Substitutions in a nanobody against human phosphomannomutase 1

Our target was human phosphomannomutase 1: AVTAQAARRKERVLCLFDVDGTLTPARQKIDPEVAAFLQKLRSRVQIGVVGGSDYCKIAEQLGDGDEVIEKFDYVFAENGTVQYKHGRLLSKQTIQNHLGEELLQDLINFCLSYMALLRLPKKRGTFIEFRNGMLNISPIGRSCTLEERIEFSELDKKEKIREKFVEALKTEFAGKGLRFSRGGMISFDVFPEGWDKRYCLDSLDQDSFDTIHFFGNETSPGGNDFEIFADPRTVGHSVVSPQDTVQRCREIFFPETAHEA

The starting nanobody, numbered sequentially rather than by an antibody scheme, was: QLQLVESGGGLVQPGGSLRLSCEASGFPFRFLIMGWYRQAPGKQRELVAFIDTDGSTTYADSVKGRFTISRDNAKNTVYLQMNSLRPEDTAIYYCATGVDVPGRTSSTYAYWGKGTPVTVSS

This is the structural model for those sequences.
Amino acid sequence: AVTAQAARRKERVLCLFDVDGTLTPARQKIDPEVAAFLQKLRSRVQIGVVGGSDYCKIAEQLGDGDEVIEKFDYVFAENGTVQYKHGRLLSKQTIQNHLGEELLQDLINFCLSYMALLRLPKKRGTFIEFRNGMLNISPIGRSCTLEERIEFSELDKKEKIREKFVEALKTEFAGKGLRFSRGGMISFDVFPEGWDKRYCLDSLDQDSFDTIHFFGNETSPGGNDFEIFADPRTVGHSVVSPQDTVQRCREIFFPETAHEA
Amino acid sequence: QLQLVESGGGLVQPGGSLRLSCEASGFPFRFLIMGWYRQAPGKQRELVAFIDTDGSTTYADSVKGRFTISRDNAKNTVYLQMNSLRPEDTAIYYCATGVDVPGRTSSTYAYWGKGTPVTVSS
């Protein structure tokens, strides 16, 4: 394994994990056996997590609240715009600080004006949700019911409502360093270029790791983990389950026991 | 704030021509679908012509071959060229707009102008 090939005192290794589908079932708590293995792994390497969810959600999935910053050397919430290193909050970056207020208001006002001119069979509320790392834009409004959400999704498939809205945004804000992601049934996200999970790697440059292993389950083009998996600053590992993650780490970092499996 | 200003209406003899204009401001015009509607006294408002963002058009049967809708994105303006006018074309003509949703009907228009009157009489 990598640690066996390098001088122990000089090699610094980090294992960085996606959360959903990699350490936990999607949006569920970590199995105690996986959690126990991670603490064993920590005796040989440093460990961290990176997720798109906010800190509170990650903390809930990986432990009981603030246990997560005690159990992991690095916790990167919201793709790394919220950073904990060795239990301390070191950074909380926001879209308003990165884009500046002028561009942010131009973007918000364009979205509001566009949606005011978009007539739908139903409209509800919460059309723009301001998050630390993105704007979530919903033409029908996030306050819609499940039935209304399904109805909009069917209309959207036929009429390409979100696709056309995103194309208008790409045109209007070309060259302004914005990215767009269509996900879910009723919304899309607007965020700065480079604010996928690779964002956490910029912070990690300061920590001078010799090797950063990344483990993720959505590593194909278009997946949430693709950019960080493919980044030359990581050794990427594609996994299919939390148990697969454990097995991969056992093979790499505990090779003396891998033969017995 | 979005504004639609119609102009070009007036009195004209049967067989004559008029060109209506509708200038839009307050939102980038290239994303807007545009329509002309008319309402004669005592009648319901009806579609005259529609032009999509890609330039495709639709006409009411009563005006096909006589009326032409066009758009000039550089001037933020849609036009209705009305030829071979008849007394039954007498109405208030309204400009309407919204963002493009393919296959939408008149119910897709979010905003309407105040209208410009057209009278066709001898």

Every structure and binding outcome here was computed, and none was measured.

The first variant put V99->P on the binder, and predicted binding fell far below that of the starting design, our reference. V99, in CDR3, had rested against the target's Y114, L117 and L118, and its backbone had formed a hydrogen bond with the backbone of L117. The proline variant could not be placed reliably. Proline has no amide hydrogen and restricts the backbone, so it may have disrupted that pairing.

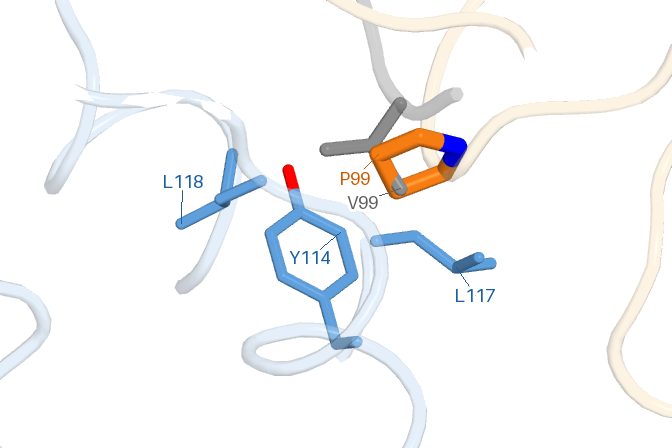
V99->P beside target Y114, L117 and L118, with the old side chain gray, the new one orange and the target's residues blue. These views use one predicted model apiece and draw its polar contacts as dashes; only those that persist from model to model count as bonds in the text.

The next substitution was F27->R, in CDR1, and in the prediction it underperformed the reference. The phenylalanine had lain across a helical patch of the target made of F110, S113, Y114 and L117. With arginine, no trustworthy complex emerged. A charged group is costly to bury, and it was probably a poor replacement for a ring on this largely hydrophobic surface.

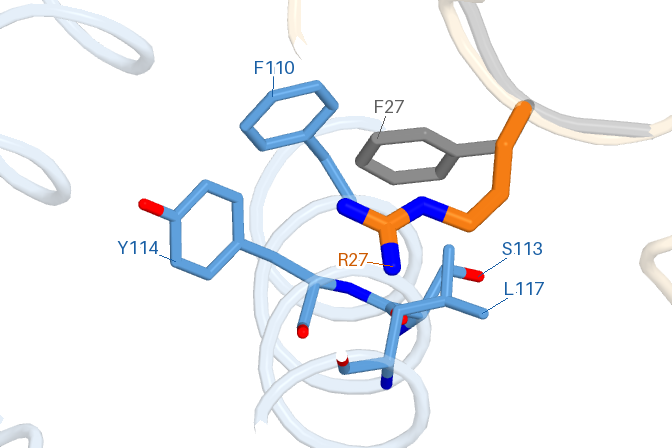
F27->R, laid onto the earlier design's pose, with target F110, S113, Y114 and L117.

Following V101->R, in CDR3, the nanobody was predicted to bind more strongly. The valine had only grazed the target's L118, and the arginine made a similarly light contact with the target's E159. A positive charge near that glutamate may have helped, although so faint a contact does not fully explain the gain. This variant became the reference.

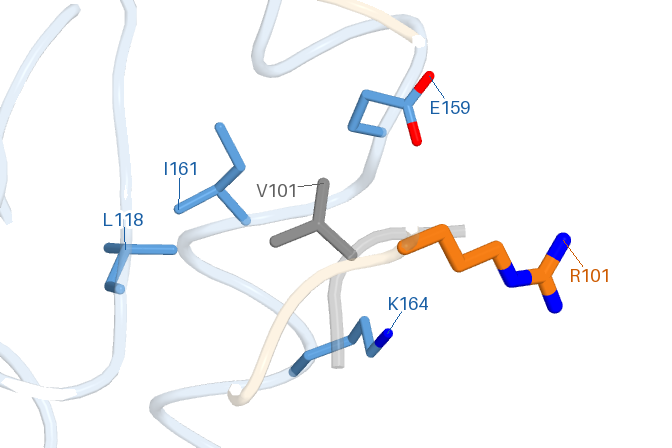
V101->R with target L118, E159, I161 and K164.

As for Y109->D, also in CDR3, it greatly weakened predicted affinity. The tyrosine had merely brushed the target's R119, and the variant had no dependable pose. You might expect an aspartate to suit a nearby arginine, so the contacts leave this result unexplained. Perhaps the ring helped to support the binder's own loop.

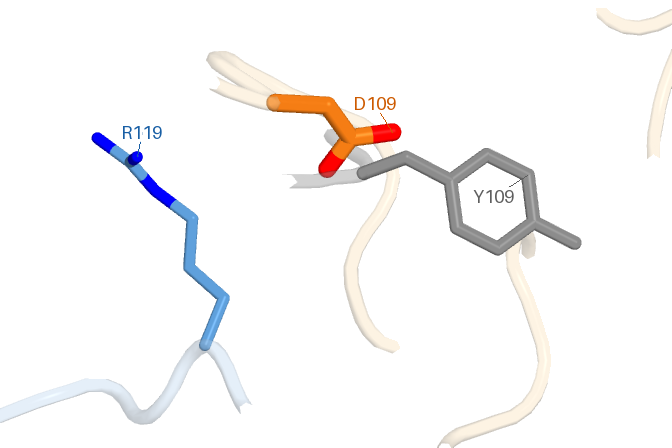
Y109->D, laid onto the earlier design's pose, with target R119.

When R104->N and S107->W were made together in CDR3, modelled recognition of the target deteriorated. In the reference, R104 had leaned on the target's E159 and formed a salt bridge with it, while S107 had just reached the target's R119. The variant's placement was uncertain. Losing the charge pair could have hurt, as could adding a bulky tryptophan, and we could not separate the two.

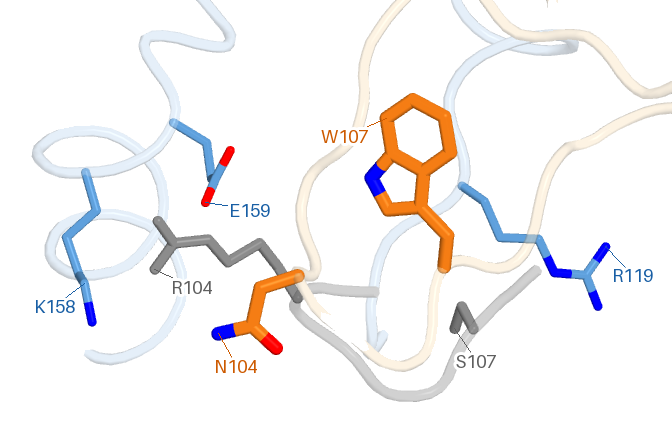
R104->N and S107->W, laid onto the earlier design's pose, with target R119, K158 and E159.

With F27->Y and D100->F on the binder, predicted binding was far down against the reference. F27 had still covered the target's F110, S113, Y114 and L117. D100, in CDR3, had formed a salt bridge with the target's K164 in the starting design, but in this reference it sat near the like charge of the target's E159. No reliable pose showed where the new rings went. An extra hydroxyl on the hydrophobic patch, extra bulk at position 100, or both may have been responsible.

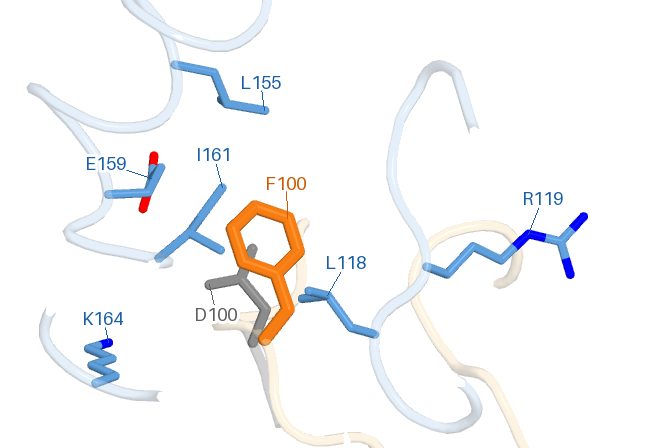
D100->F with target L118, R119, L155, E159, I161 and K164.

Then came F27->R again, this time with R101 present, and it underperformed the reference by a wide computed margin. The same ring was removed from the target's F110, S113, Y114 and L117, and again the complex could not be modelled with confidence. The earlier gain in CDR3 apparently did not make this CDR1 contact dispensable.

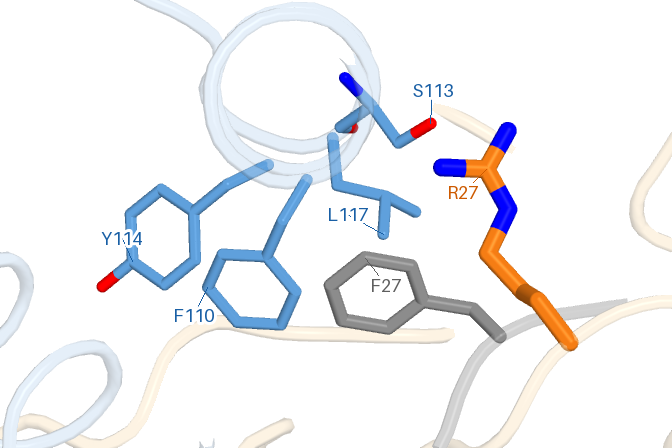
F27->R, overlaid on the earlier design's pose, beside target F110, S113, Y114 and L117.

Following F31->Y in CDR1 and T97->M in CDR3, the nanobody was expected to bind more strongly. Y31 kept the phenylalanine's contacts with the target's F110, A168, T171 and E172, and added hydrogen bonds to both the backbone and the side chain of E172. M97 settled against the target's L117, which threonine had scarcely reached. Elsewhere, binder R30 lost its contact with target T171, and binder Y111 lost its contact with target L117. Both the added hydroxyl and the longer nonpolar side chain were plausible contributors, but this comparison could not divide the credit. Both joined R101 in the new reference.

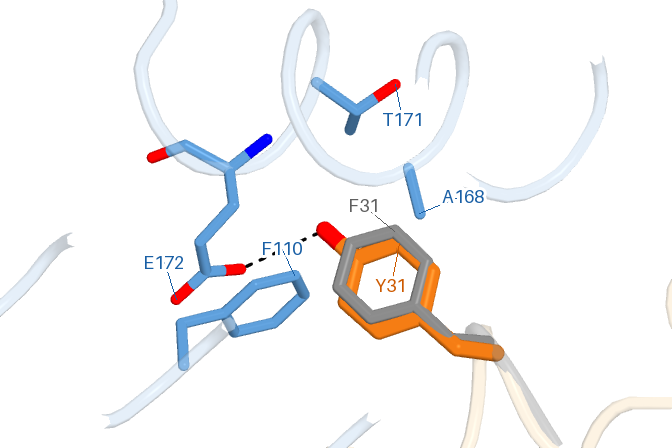
F31->Y with target F110, A168, T171 and E172.

Turning to P28->L in CDR1 and S107->F in CDR3, the pair sharply weakened predicted affinity. P28 had made only a glancing contact with the target's E172, as had S107 with the target's R119, and the variant gave no convincing pose. Those contacts offered little explanation. The proline may have held CDR1 in shape, or position 107 may have had little room for an aromatic ring, which would also fit the earlier tryptophan variant.

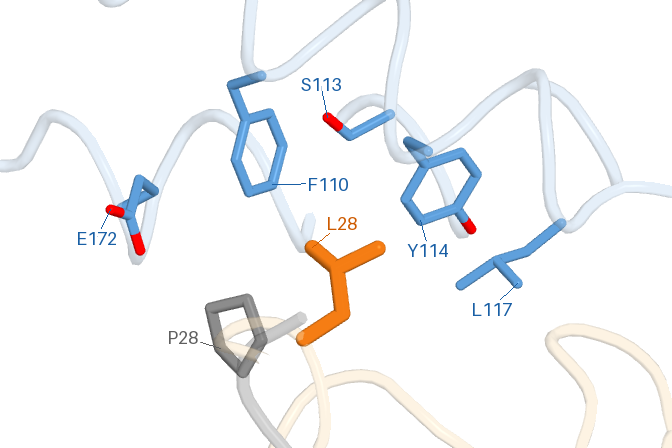
P28->L with target F110, S113, Y114, L117 and E172.

Once G98->Y was made in CDR3, computed recognition of the target deteriorated severely. The glycine had lightly touched the target's L117, between M97 and V99, which both pressed against that same leucine. We had no reliable structure for the tyrosine variant. My inference is that this stretch needed either the small size of glycine or its backbone freedom.

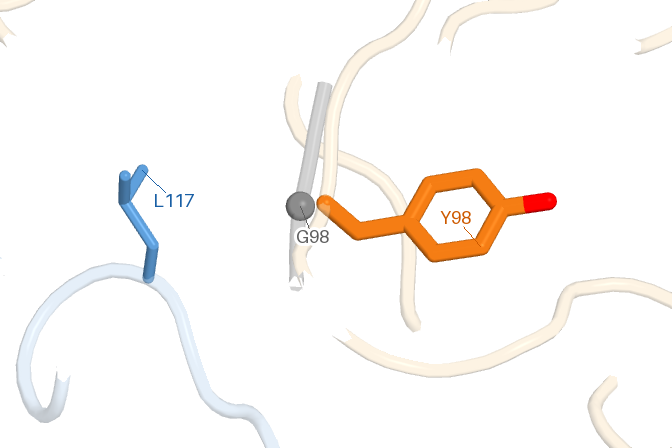
G98->Y with target L117.

With R30->Y and Y31->R in the binder's CDR1, predicted binding dropped far below the reference. Position 30 traded a salt bridge with the target's E172 for a hydrogen bond. At position 31, arginine retained only the contact with the target's A168, giving up F110, T171 and E172, including the hydrogen bonds. The binder also shifted on the target. Swapping the ring and the charge seemed to leave each less well matched to its surroundings, though their separate costs remained unknown.

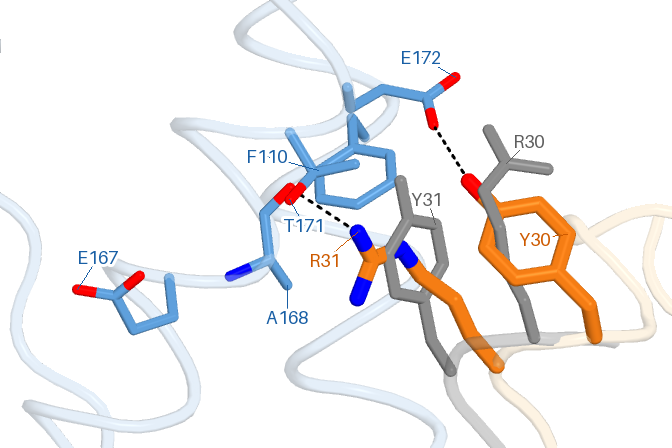
R30->Y and Y31->R with target F110, E167, A168, T171 and E172.

The single substitution M97->V heavily underperformed the reference in the prediction. Methionine had sat firmly against the target's L117, whereas valine hardly reached it, much like the original threonine. Valine and threonine are both short and branched near the backbone, so nonpolar character alone was apparently not enough. This suggested that the reach of M97 mattered in its own right.

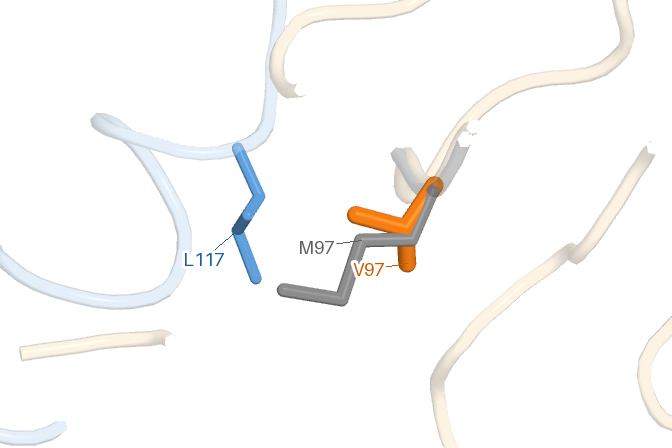
M97->V with target L117.

Following D100->G, the nanobody was predicted to bind more strongly. The aspartate had contacted the target's L118, but had also held its negative charge near the target's E159. Glycine only skimmed the target's Y114, L118, I161 and K164. Its neighbour in the binder, R101, now lay against target L118, formed a hydrogen bond to the backbone of R119 and made a salt bridge with E159. Removing the side chain probably relieved repulsion and let the arginine settle in. G100 was carried forward into the reference.

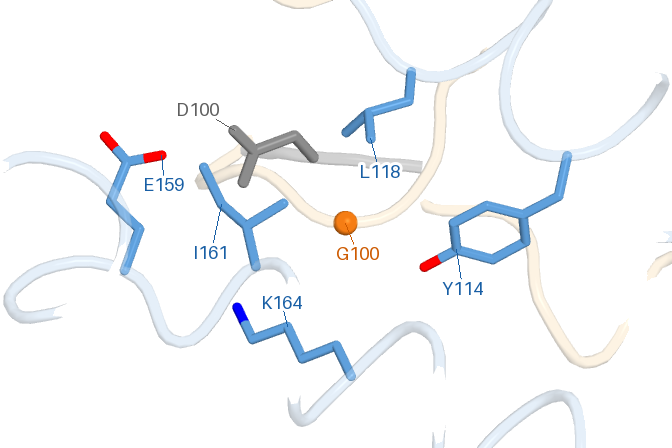
D100->G with target Y114, L118, E159, I161 and K164.

As for Y31->T with G100->L, the combination greatly weakened modelled affinity. Threonine reached only the target's A168, losing the tyrosine's broader contact and its hydrogen bonds to E172. Leucine fitted against the target's L118, E159 and I161, but binder R101 lost its hold on L118 and the R119 backbone and came near the like charge of target K164. Binder P28 gained a contact with target F110, while the framework residue L2 lost its contact with target L117. Either substitution could have caused the decline, and the reference stayed as it was.

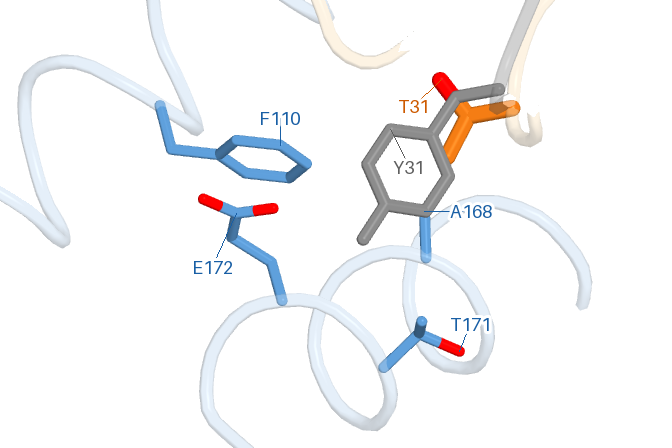
Y31->T with target F110, A168, T171 and E172.

The best design overall therefore carried F31->Y, T97->M, D100->G and V101->R. It had a confidently modelled interface and was predicted to bind far better than the starting nanobody.

Its sequence was: QLQLVESGGGLVQPGGSLRLSCEASGFPFRYLIMGWYRQAPGKQRELVAFIDTDGSTTYADSVKGRFTISRDNAKNTVYLQMNSLRPEDTAIYYCAMGVGRPGRTSSTYAYWGKGTPVTVSS

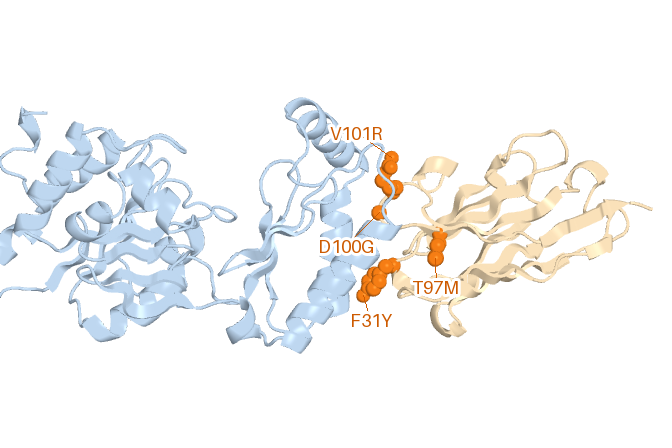
The whole final complex, with the target pale blue, the binder pale orange and the side chains that differ from the start as orange spheres.

So what did this target want from a binder? The predictions favored nonpolar cover for its F110, Y114, L117 and L118. On the binder, that meant phenylalanine at 27, the long side chain of methionine at 97, and valine at 99 with its backbone hydrogen bond, while L2 and A110 helped to surround the target's L117. They also favored polar partners for the target's glutamates: tyrosine at 31 and arginine at 30 for E172, and arginine at 101 for E159, with P102 resting alongside and glycine at 100 apparently making room.

The predictions argued against arginine at binder position 27, a short branched residue at 97, a large ring at 98, proline at 99, and aspartate at 100 or 109. With less certainty, because those substitutions came in pairs, they favored keeping P28, R104 and the ring at 31, and avoiding bulky side chains at 100 and 107.